Client: What surface of the target does this minibinder cover?

Consultant: It covers a sheet of strands, with neighboring loops and helices, on a Chloroflexota RelE/ParE family toxin from a type II toxin-antitoxin system. The surface mixes hydrophobic and charged side chains.

Client: Here is the target: MTPVYRLRYDREFWRQLERLPGDIRNLARQKIRALADQPRPAQAKELDEHPGYFRLWLPRDYRLIWQVSDEERIVDLFYVGQKLPDLYERLGLGRKRE

And the 69-residue starting binder: MRIFRRRRRYYRRHRRYIRRLLSALRSGSGRRLRAALAALRAAEDDDEALLVFIFAVKLYNYENEERSA

The predicted pose of the binder on its target:
């Protein structure tokens, strides 16, 4: 009765995951693995303006964001990292300036 | 491509923010990017703004990957 979802991610998500502090990274991996069996865990929130997108709070203002496609049985992992104040730097964009 | 179709529907809802963020990203201007992000954060709660920004960055990176391949 519990269908397994396929986890999908790109190279940038993998880099985001590897950059996390070790304790946050280990927790994120645990939460990510669980999404294959339960793509909508109780602690997740669906984004009101983005149906099908969910976020999970991690300690110290970290976020995990993913999309669920029940038709394809896919969890598309979009982002893991801190919320907006650090996001600019974590995407490697802080080096470019006018 | 399927990712672009989903992003296209998303674009219709938030087109002006994504377009401004993409323009700032392409320019390399930190000042323009901070301004675009500040406008987005004034209009959306933090988690919604984060998703919009992530879409803009993913589209920007996809463009760069096409050029780098």
């Amino acid at each position: 009765m519990t269908p397994v979802y396929r986890l999908r991610y790109d190279r940038e998500f993998w880099r985001q995951l590897e950059r996390l502090p070790g304790d946050i990274r280990n927790l994120a991996r645990q939460k990510i693995r669980a999404l294959a069996d339960q793509p909508r865990p109780a602690q997740a929130k669906e984004l009101d303006e983005h149906p099908g997108y969910f976020r999970l709070w991690l300690p110290r203002d970290y976020r995990l964001i993913w999309q669920v496609s029940d038709e394809e049985r896919i969890v598309d992992l979009f982002y893991v990292g801190q919320k907006l104040p650090d996001l600019y730097e974590r995407l490697g964009l802080g080096r470019k300036r006018e | 491509m399927r990712i672009f179709r989903r992003r296209r529907r998303y674009y219709r809802r938030h087109r002006r923010y994504i377009r401004r963020l993409l323009s700032a990203l392409r320019s390399g201007s930190g000042r323009r990017l901070r301004a675009a992000l500040a406008a987005l954060r004034a209009a959306e709660d933090d988690d919604e703004a984060l998703l919009v920004f992530i879409f803009a960055v993913k589209l920007y990176n996809y463009e760069n990957e096409e050029r780098s391949a």

How should I read the comparisons?

Consultant: Structures and binding outcomes alike are predictions, with no measured affinities behind them. Mutations are always in the binder, and each mutant is compared with the parent sequence, meaning the best design so far.

Client: What happens with p.Asp46Met + p.Asp47Glu?

Consultant: Both sit in helix 3, with unknown contacts because the starting binder cannot be placed reliably. Predicted affinity decreases. The mutant's placement is uncertain too, so contacts offer no explanation.

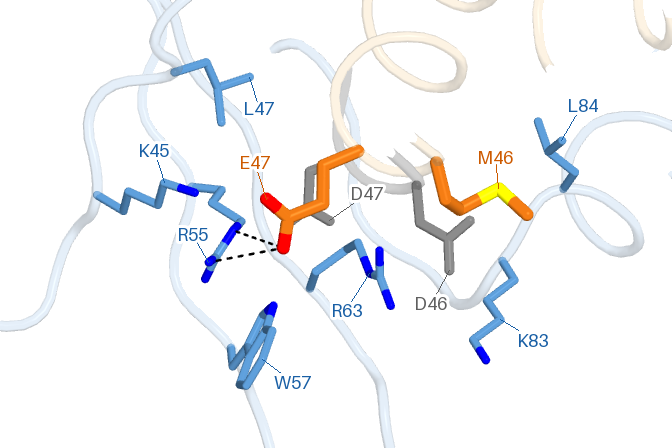
Mutations p.Asp46Met + p.Asp47Glu are shown with target Arg55, Arg63 and Lys83, with old side chains gray, new ones orange and target residues blue. Dashes in these pictures mark polar contacts in a single prediction; the text follows the consensus of the predictions, so the two can differ.

Client: And p.Leu50Trp?

Consultant: Binder Leu50, also in helix 3, has no dependable contacts to describe. The calculation disfavors tryptophan. The binder still lacks a credible placement, leaving the cause unclear.

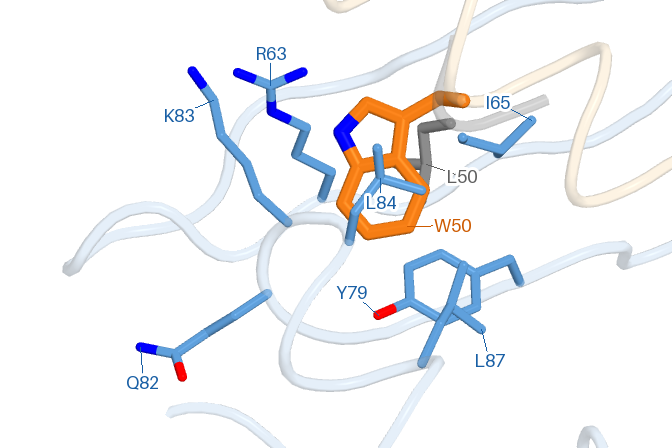
Mutation p.Leu50Trp is shown with target Ile65, Tyr79 and Leu84.

Client: What about p.Tyr10Leu?

Consultant: This helix 1 tyrosine likewise has no established partner. Computed binding goes up, making this the parent sequence. The binder now takes a definite position, with its Leu10 against target His50; the smaller side chain may fit that loop more easily.

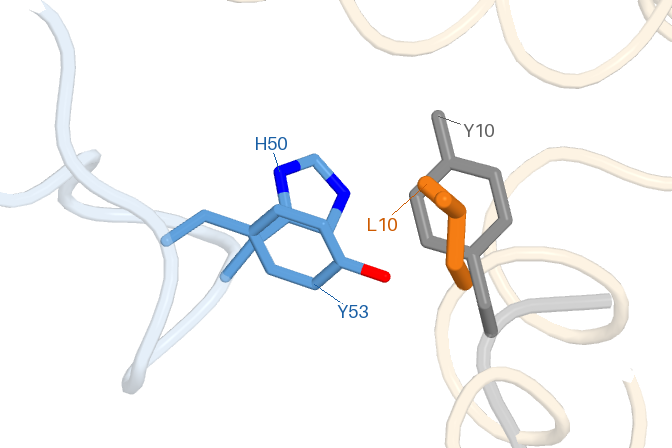
Mutation p.Tyr10Leu is shown with target His50 and Tyr53.

Client: How does p.Arg13Lys + p.Asp47Tyr fare?

Consultant: Binder Arg13, in helix 1, rests against target Glu49, while binder Asp47 forms salt bridges with target Arg55 and Arg63. Predicted affinity decreases sharply. The mutant can no longer be placed reliably. Removing the acid between two arginines is a plausible cause, although neither mutation is isolated.

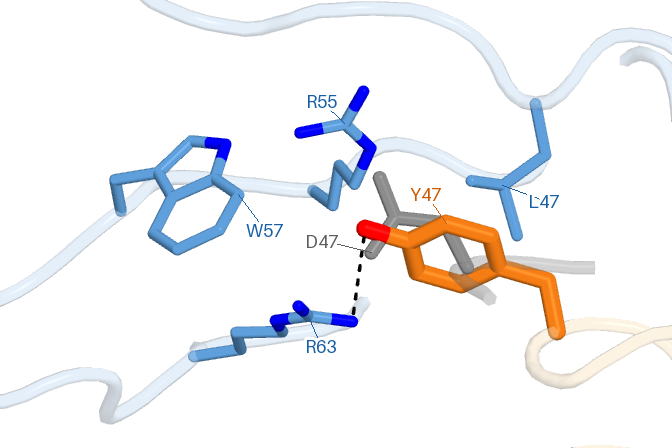
Mutation p.Asp47Tyr is shown with target Arg55, Trp57 and Arg63.

Client: And p.Leu51Val + p.Val57Gln?

Consultant: In binder helix 3, Leu51 touches target Leu47, His50, Tyr53 and Phe78, and Val57 touches target Leu91. The pair is favored by the calculation and carried forward. Binder Val51 trades target Leu47 for Ile65, while the glutamine has no lasting partner. Elsewhere, binder Arg13 gains a salt bridge to target Glu49, and binder Leu33 reaches target Leu93. Valine may let the helix settle differently, but either mutation could be responsible.

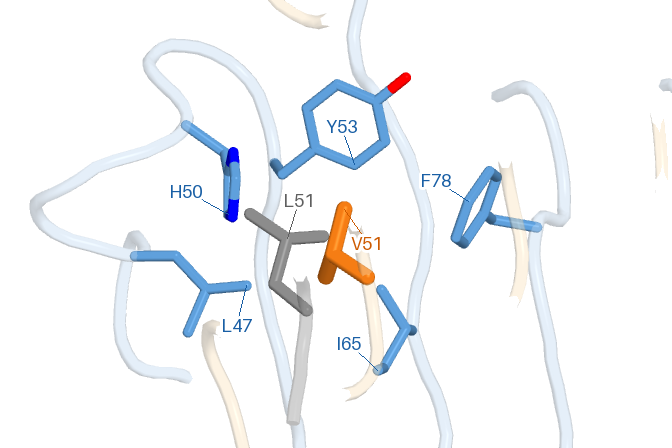
Mutation p.Leu51Val is shown with target His50, Tyr53, Ile65 and Phe78.

Client: What does p.Arg7Phe do?

Consultant: This loop arginine hydrogen-bonds to target Tyr53, forms a salt bridge with Asp76 and lies against Phe78. Computed binding goes down. Phenylalanine touches target Tyr53, Gln67 and Phe78, but that packing apparently cannot replace the polar interactions.

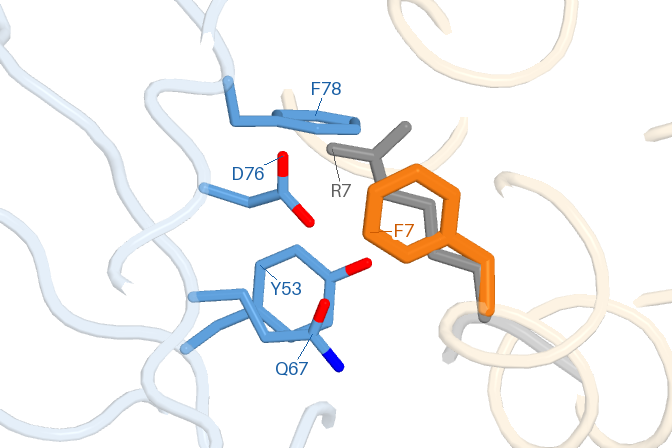
Mutation p.Arg7Phe is shown with target Tyr53, Gln67, Asp76 and Phe78.

Client: What about p.Arg13Pro + p.Gly30Glu?

Consultant: Binder Arg13 pairs with target Glu49, and Gly30, in binder helix 2, grazes target Leu93. The calculation disfavors this mutant. Glutamate makes fuller contact with that leucine, but proline loses the salt bridge, and backbone hydrogen bonds to target Gln67 and His50 disappear. Proline may distort helix 1, though the two effects cannot be separated.

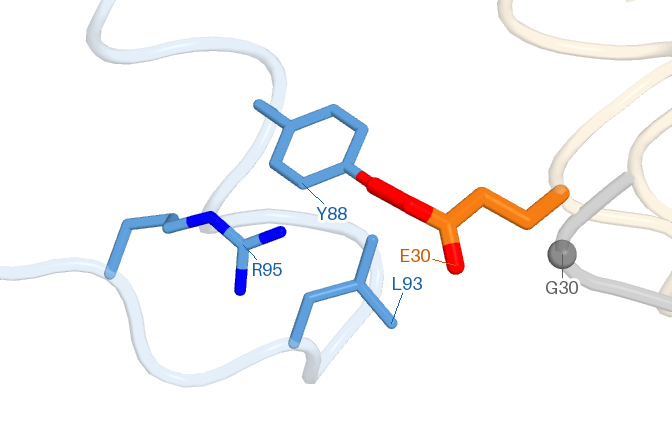
Mutation p.Gly30Glu is shown with target Tyr88, Leu93 and Arg95.

Client: And p.Leu37Met + p.Lys58Asn?

Consultant: Binder Leu37, in helix 2, leans on target Tyr88. Binder Lys58, in helix 3, forms a salt bridge with target Asp10 and touches Phe78, hydrogen-bonding to its backbone. There is a large decrease in predicted affinity. Methionine finds no consistent partner, and asparagine only brushes target Glu12, Gln16 and Phe78. The combined losses probably outweigh a new salt bridge from binder Asp46 to target Lys83.

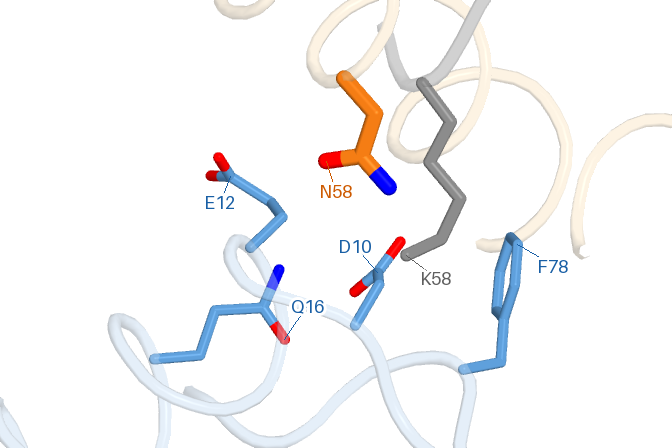
Mutation p.Lys58Asn is shown with target Asp10, Glu12, Gln16 and Phe78.

Client: How does p.Gly30Arg fare?

Consultant: The parent's glycine only skims target Leu93. Predicted affinity increases, and the mutation is kept. Arginine lies against that leucine, and binder Arg34 gains a hydrogen bond to the leucine's backbone. A long side chain may help secure this target loop.

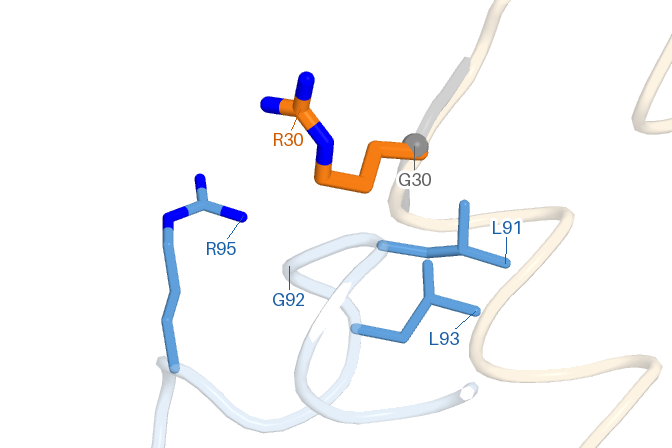
Mutation p.Gly30Arg is shown with target Gly92, Leu93 and Arg95.

Client: What does p.Asn61Arg do?

Consultant: This helix 3 asparagine hardly reaches target Glu12. Computed binding is essentially unchanged, so the parent sequence stays. Arginine touches target Glu12 and forms a salt bridge with Asp10, but exposed charge pairs may only just repay the cost of displacing water.

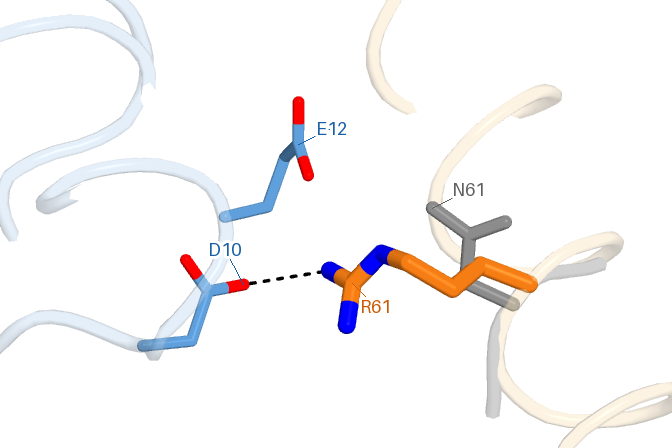
Mutation p.Asn61Arg is shown with target Asp10 and Glu12.

Client: And p.Arg9Met + p.Asp47Trp?

Consultant: Binder Arg9, in helix 1, touches target Pro51. Binder Asp47 pairs with target Arg55 and Arg63 and hydrogen-bonds to Trp57. Computed binding goes down steeply. Methionine holds no stable contact, while tryptophan lies against both target arginines and Ile65 without balancing their charge. As with tyrosine, losing the acid is the likely problem, but a second mutation again clouds the attribution.

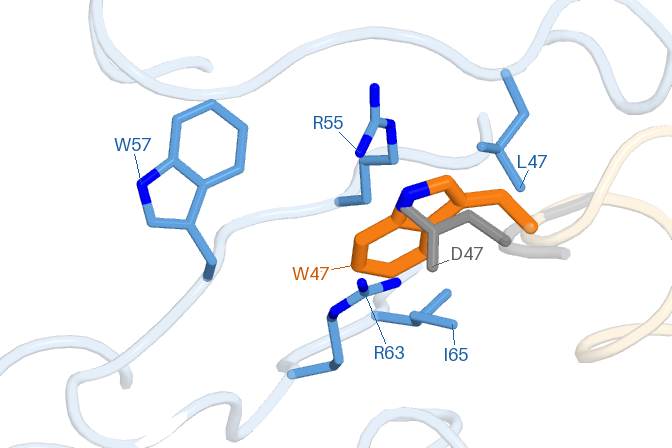
Mutation p.Asp47Trp is shown with target Arg55, Trp57, Arg63 and Ile65.

Client: What about p.Arg7Tyr + p.Val51Ala?

Consultant: Binder Arg7 engages target Tyr53, Asp76 and Phe78; binder Val51 nestles among target His50, Tyr53, Ile65 and Phe78. This pair is strongly disfavored by the calculation. Tyrosine touches target Tyr53 and Phe78 but loses the salt bridge, and alanine scarcely reaches the surface. Lost charge pairing and an underfilled hydrophobic patch may both contribute.

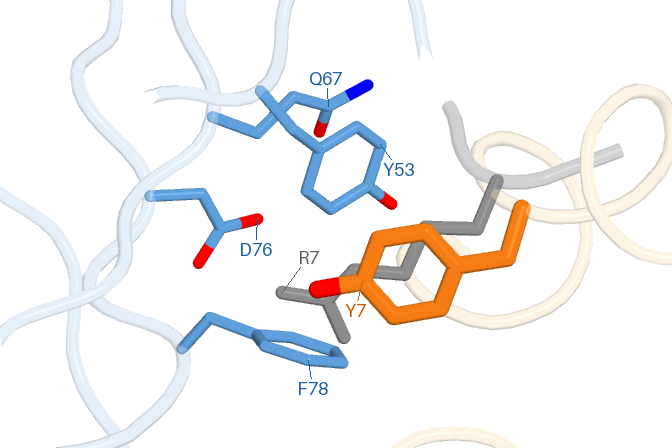
Mutation p.Arg7Tyr is shown with target Tyr53, Asp76 and Phe78.

Client: How does p.Asp45Pro + p.Asn61Arg fare?

Consultant: Binder Asp45, in the loop before helix 3, has no regular partner, and binder Asn61 grazes target Glu12. Predicted affinity increases, and both mutations enter the parent sequence. Proline makes no lasting contact; arginine forms a salt bridge with target Glu12 while approaching the like-charged target Arg15. Since arginine alone makes little difference, proline or the combination seems responsible, perhaps through a stiffer loop.

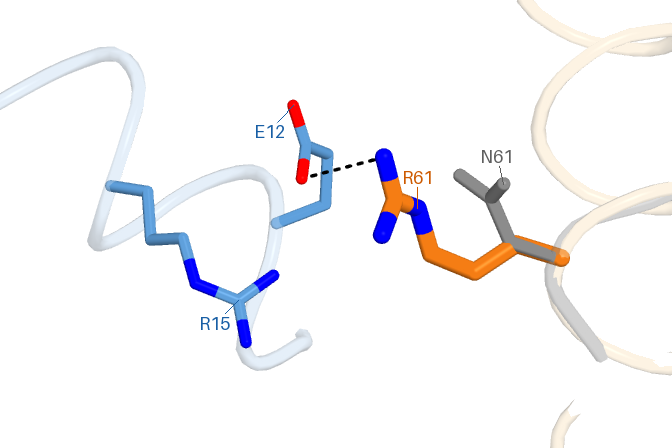
Mutation p.Asn61Arg is shown with target Glu12 and Arg15.

Client: And p.Arg7Lys + p.Ser68Ala?

Consultant: Binder Arg7 still meets target Tyr53, Asp76 and Phe78, while Ser68, late in binder helix 3, has no persistent contact. The calculation favors this mutant, which becomes the parent sequence. Lysine keeps the salt bridge, touches both rings and hydrogen-bonds to target Gln67; alanine remains unengaged. Binder Arg5 also gains a salt bridge to target Glu72. Lysine may fit better while preserving the charge, though its contribution is not isolated.

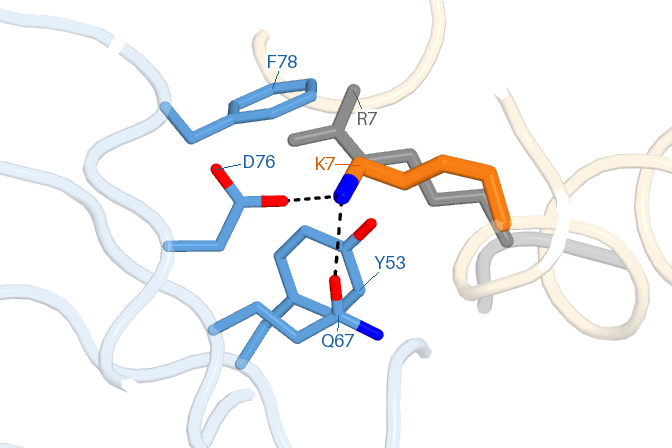
Mutation p.Arg7Lys is shown with target Tyr53, Gln67, Asp76 and Phe78.

Client: What does p.Lys7His do?

Consultant: That lysine contacts target Tyr53, Gln67, Asp76 and Phe78. Computed binding goes down. Histidine reaches all four, but offers target Asp76 a hydrogen bond in place of a salt bridge. Because histidine is mostly neutral, this suggests that positive charge matters here.

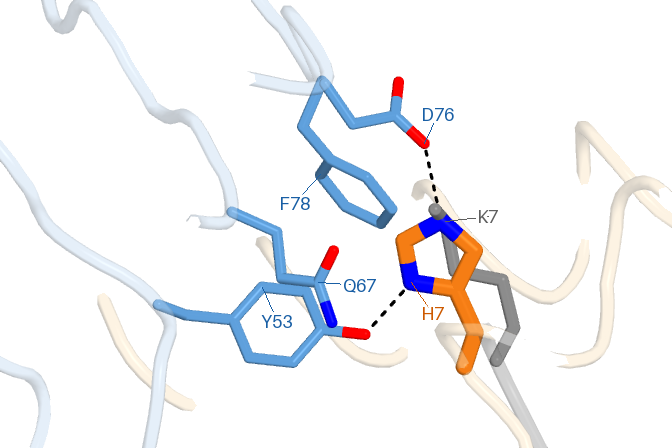
Mutation p.Lys7His is shown with target Tyr53, Gln67, Asp76 and Phe78.

Client: And p.Lys7His + p.Ser27Ala?

Consultant: The lysine has those same partners, and Ser27, in binder helix 1, has no consistent one. Predicted affinity decreases greatly. Histidine again forfeits the salt bridge; binder Arg5 also loses its bridge to target Glu72, and binder Arg6 its backbone hydrogen bond to target Gln67. The contacts do not explain how alanine would bring about these further losses.

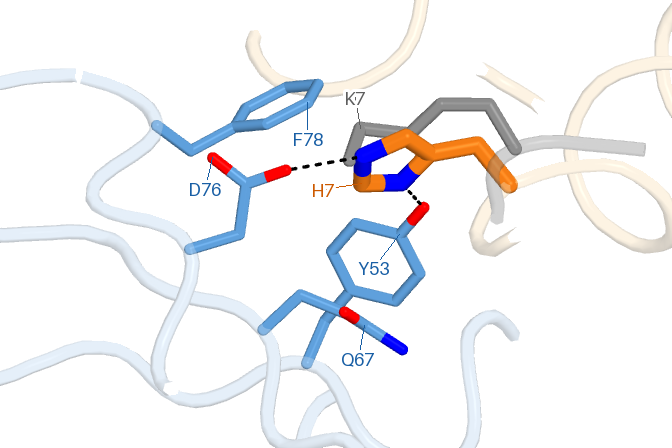
Mutation p.Lys7His is shown among target Tyr53, Gln67, Asp76 and Phe78.

Client: What about p.Arg6Gln + p.His14Lys?

Consultant: Binder loop residue Arg6 pairs with target Glu72 and Asp76, touches Ile74, makes a backbone hydrogen bond to Gln67 and sits near target Arg8. His14, in binder helix 1, touches and hydrogen-bonds to target His50. The calculation heavily disfavors the pair. Glutamine keeps the backbone bond and hydrogen-bonds to target Arg8 and Glu72, but loses both salt bridges. Lysine pairs with target Glu49 and still touches His50, without the hydrogen bond. Weaker charge pairing in the binder loop is a plausible cause, though either mutation could contribute.

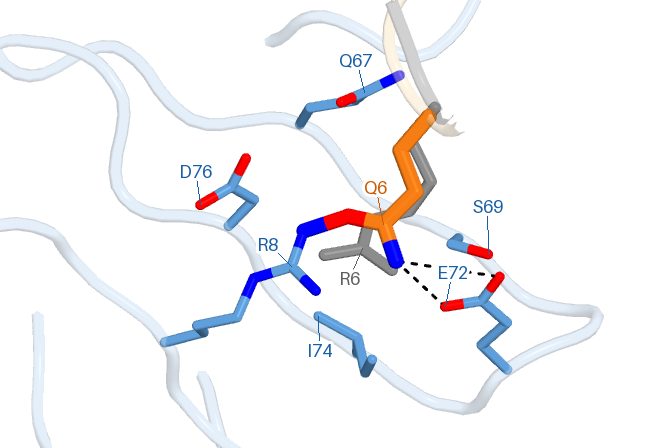
Mutation p.Arg6Gln is shown with target Arg8, Gln67, Glu72 and Asp76.

Client: Which design comes out best overall?

Consultant: It carries p.Arg7Lys + p.Tyr10Leu + p.Gly30Arg + p.Asp45Pro + p.Leu51Val + p.Val57Gln + p.Asn61Arg + p.Ser68Ala. Its predicted affinity is far above the starting binder's, and its interface is confidently modelled.

Its sequence is: MRIFRRKRRLYRRHRRYIRRLLSALRSGSRRRLRAALAALRAAEPDDEALVVFIFAQKLYRYENEERAA

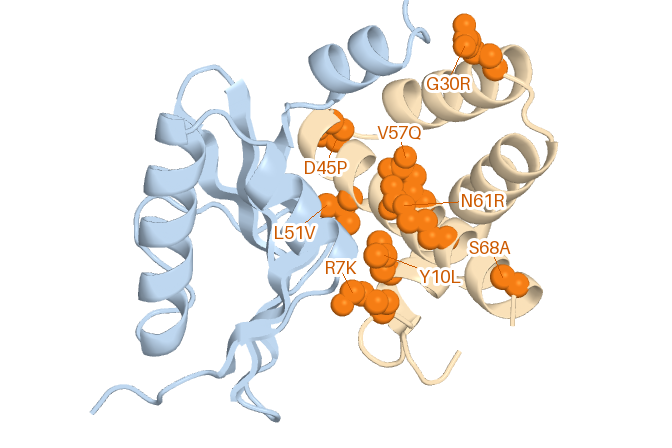
The whole final complex is shown with the target pale blue, the binder pale orange and side chains that differ from the start as orange spheres.

Client: So what does this target want from a binder?

Consultant: The predictions favor a hydrophobic center ringed by complementary charges. Binder Leu50, Val51, Ile54 and Phe55 cover the patch around target Tyr53, Ile65, Phe78 and Tyr79. Binder Leu10 and His14 meet target His50, binder Leu37 meets target Tyr88, and binder Arg30, Leu33 and Arg34 hold target Leu93.

Around that center, they favor positive side chains at binder positions 5 to 7, facing target Glu72 and Asp76; aspartate at binder 47, facing target Arg55 and Arg63; and lysine at binder 58, facing target Asp10. Proline at binder 45 may help indirectly.

They disfavor aromatic or mostly neutral replacements at binder position 7. On the weaker evidence of paired mutations, they also argue against bulky rings at 47, alanine at 51, proline at 13 and neutral amides at 6 or 58. An extra salt bridge at the rim does not necessarily raise computed binding.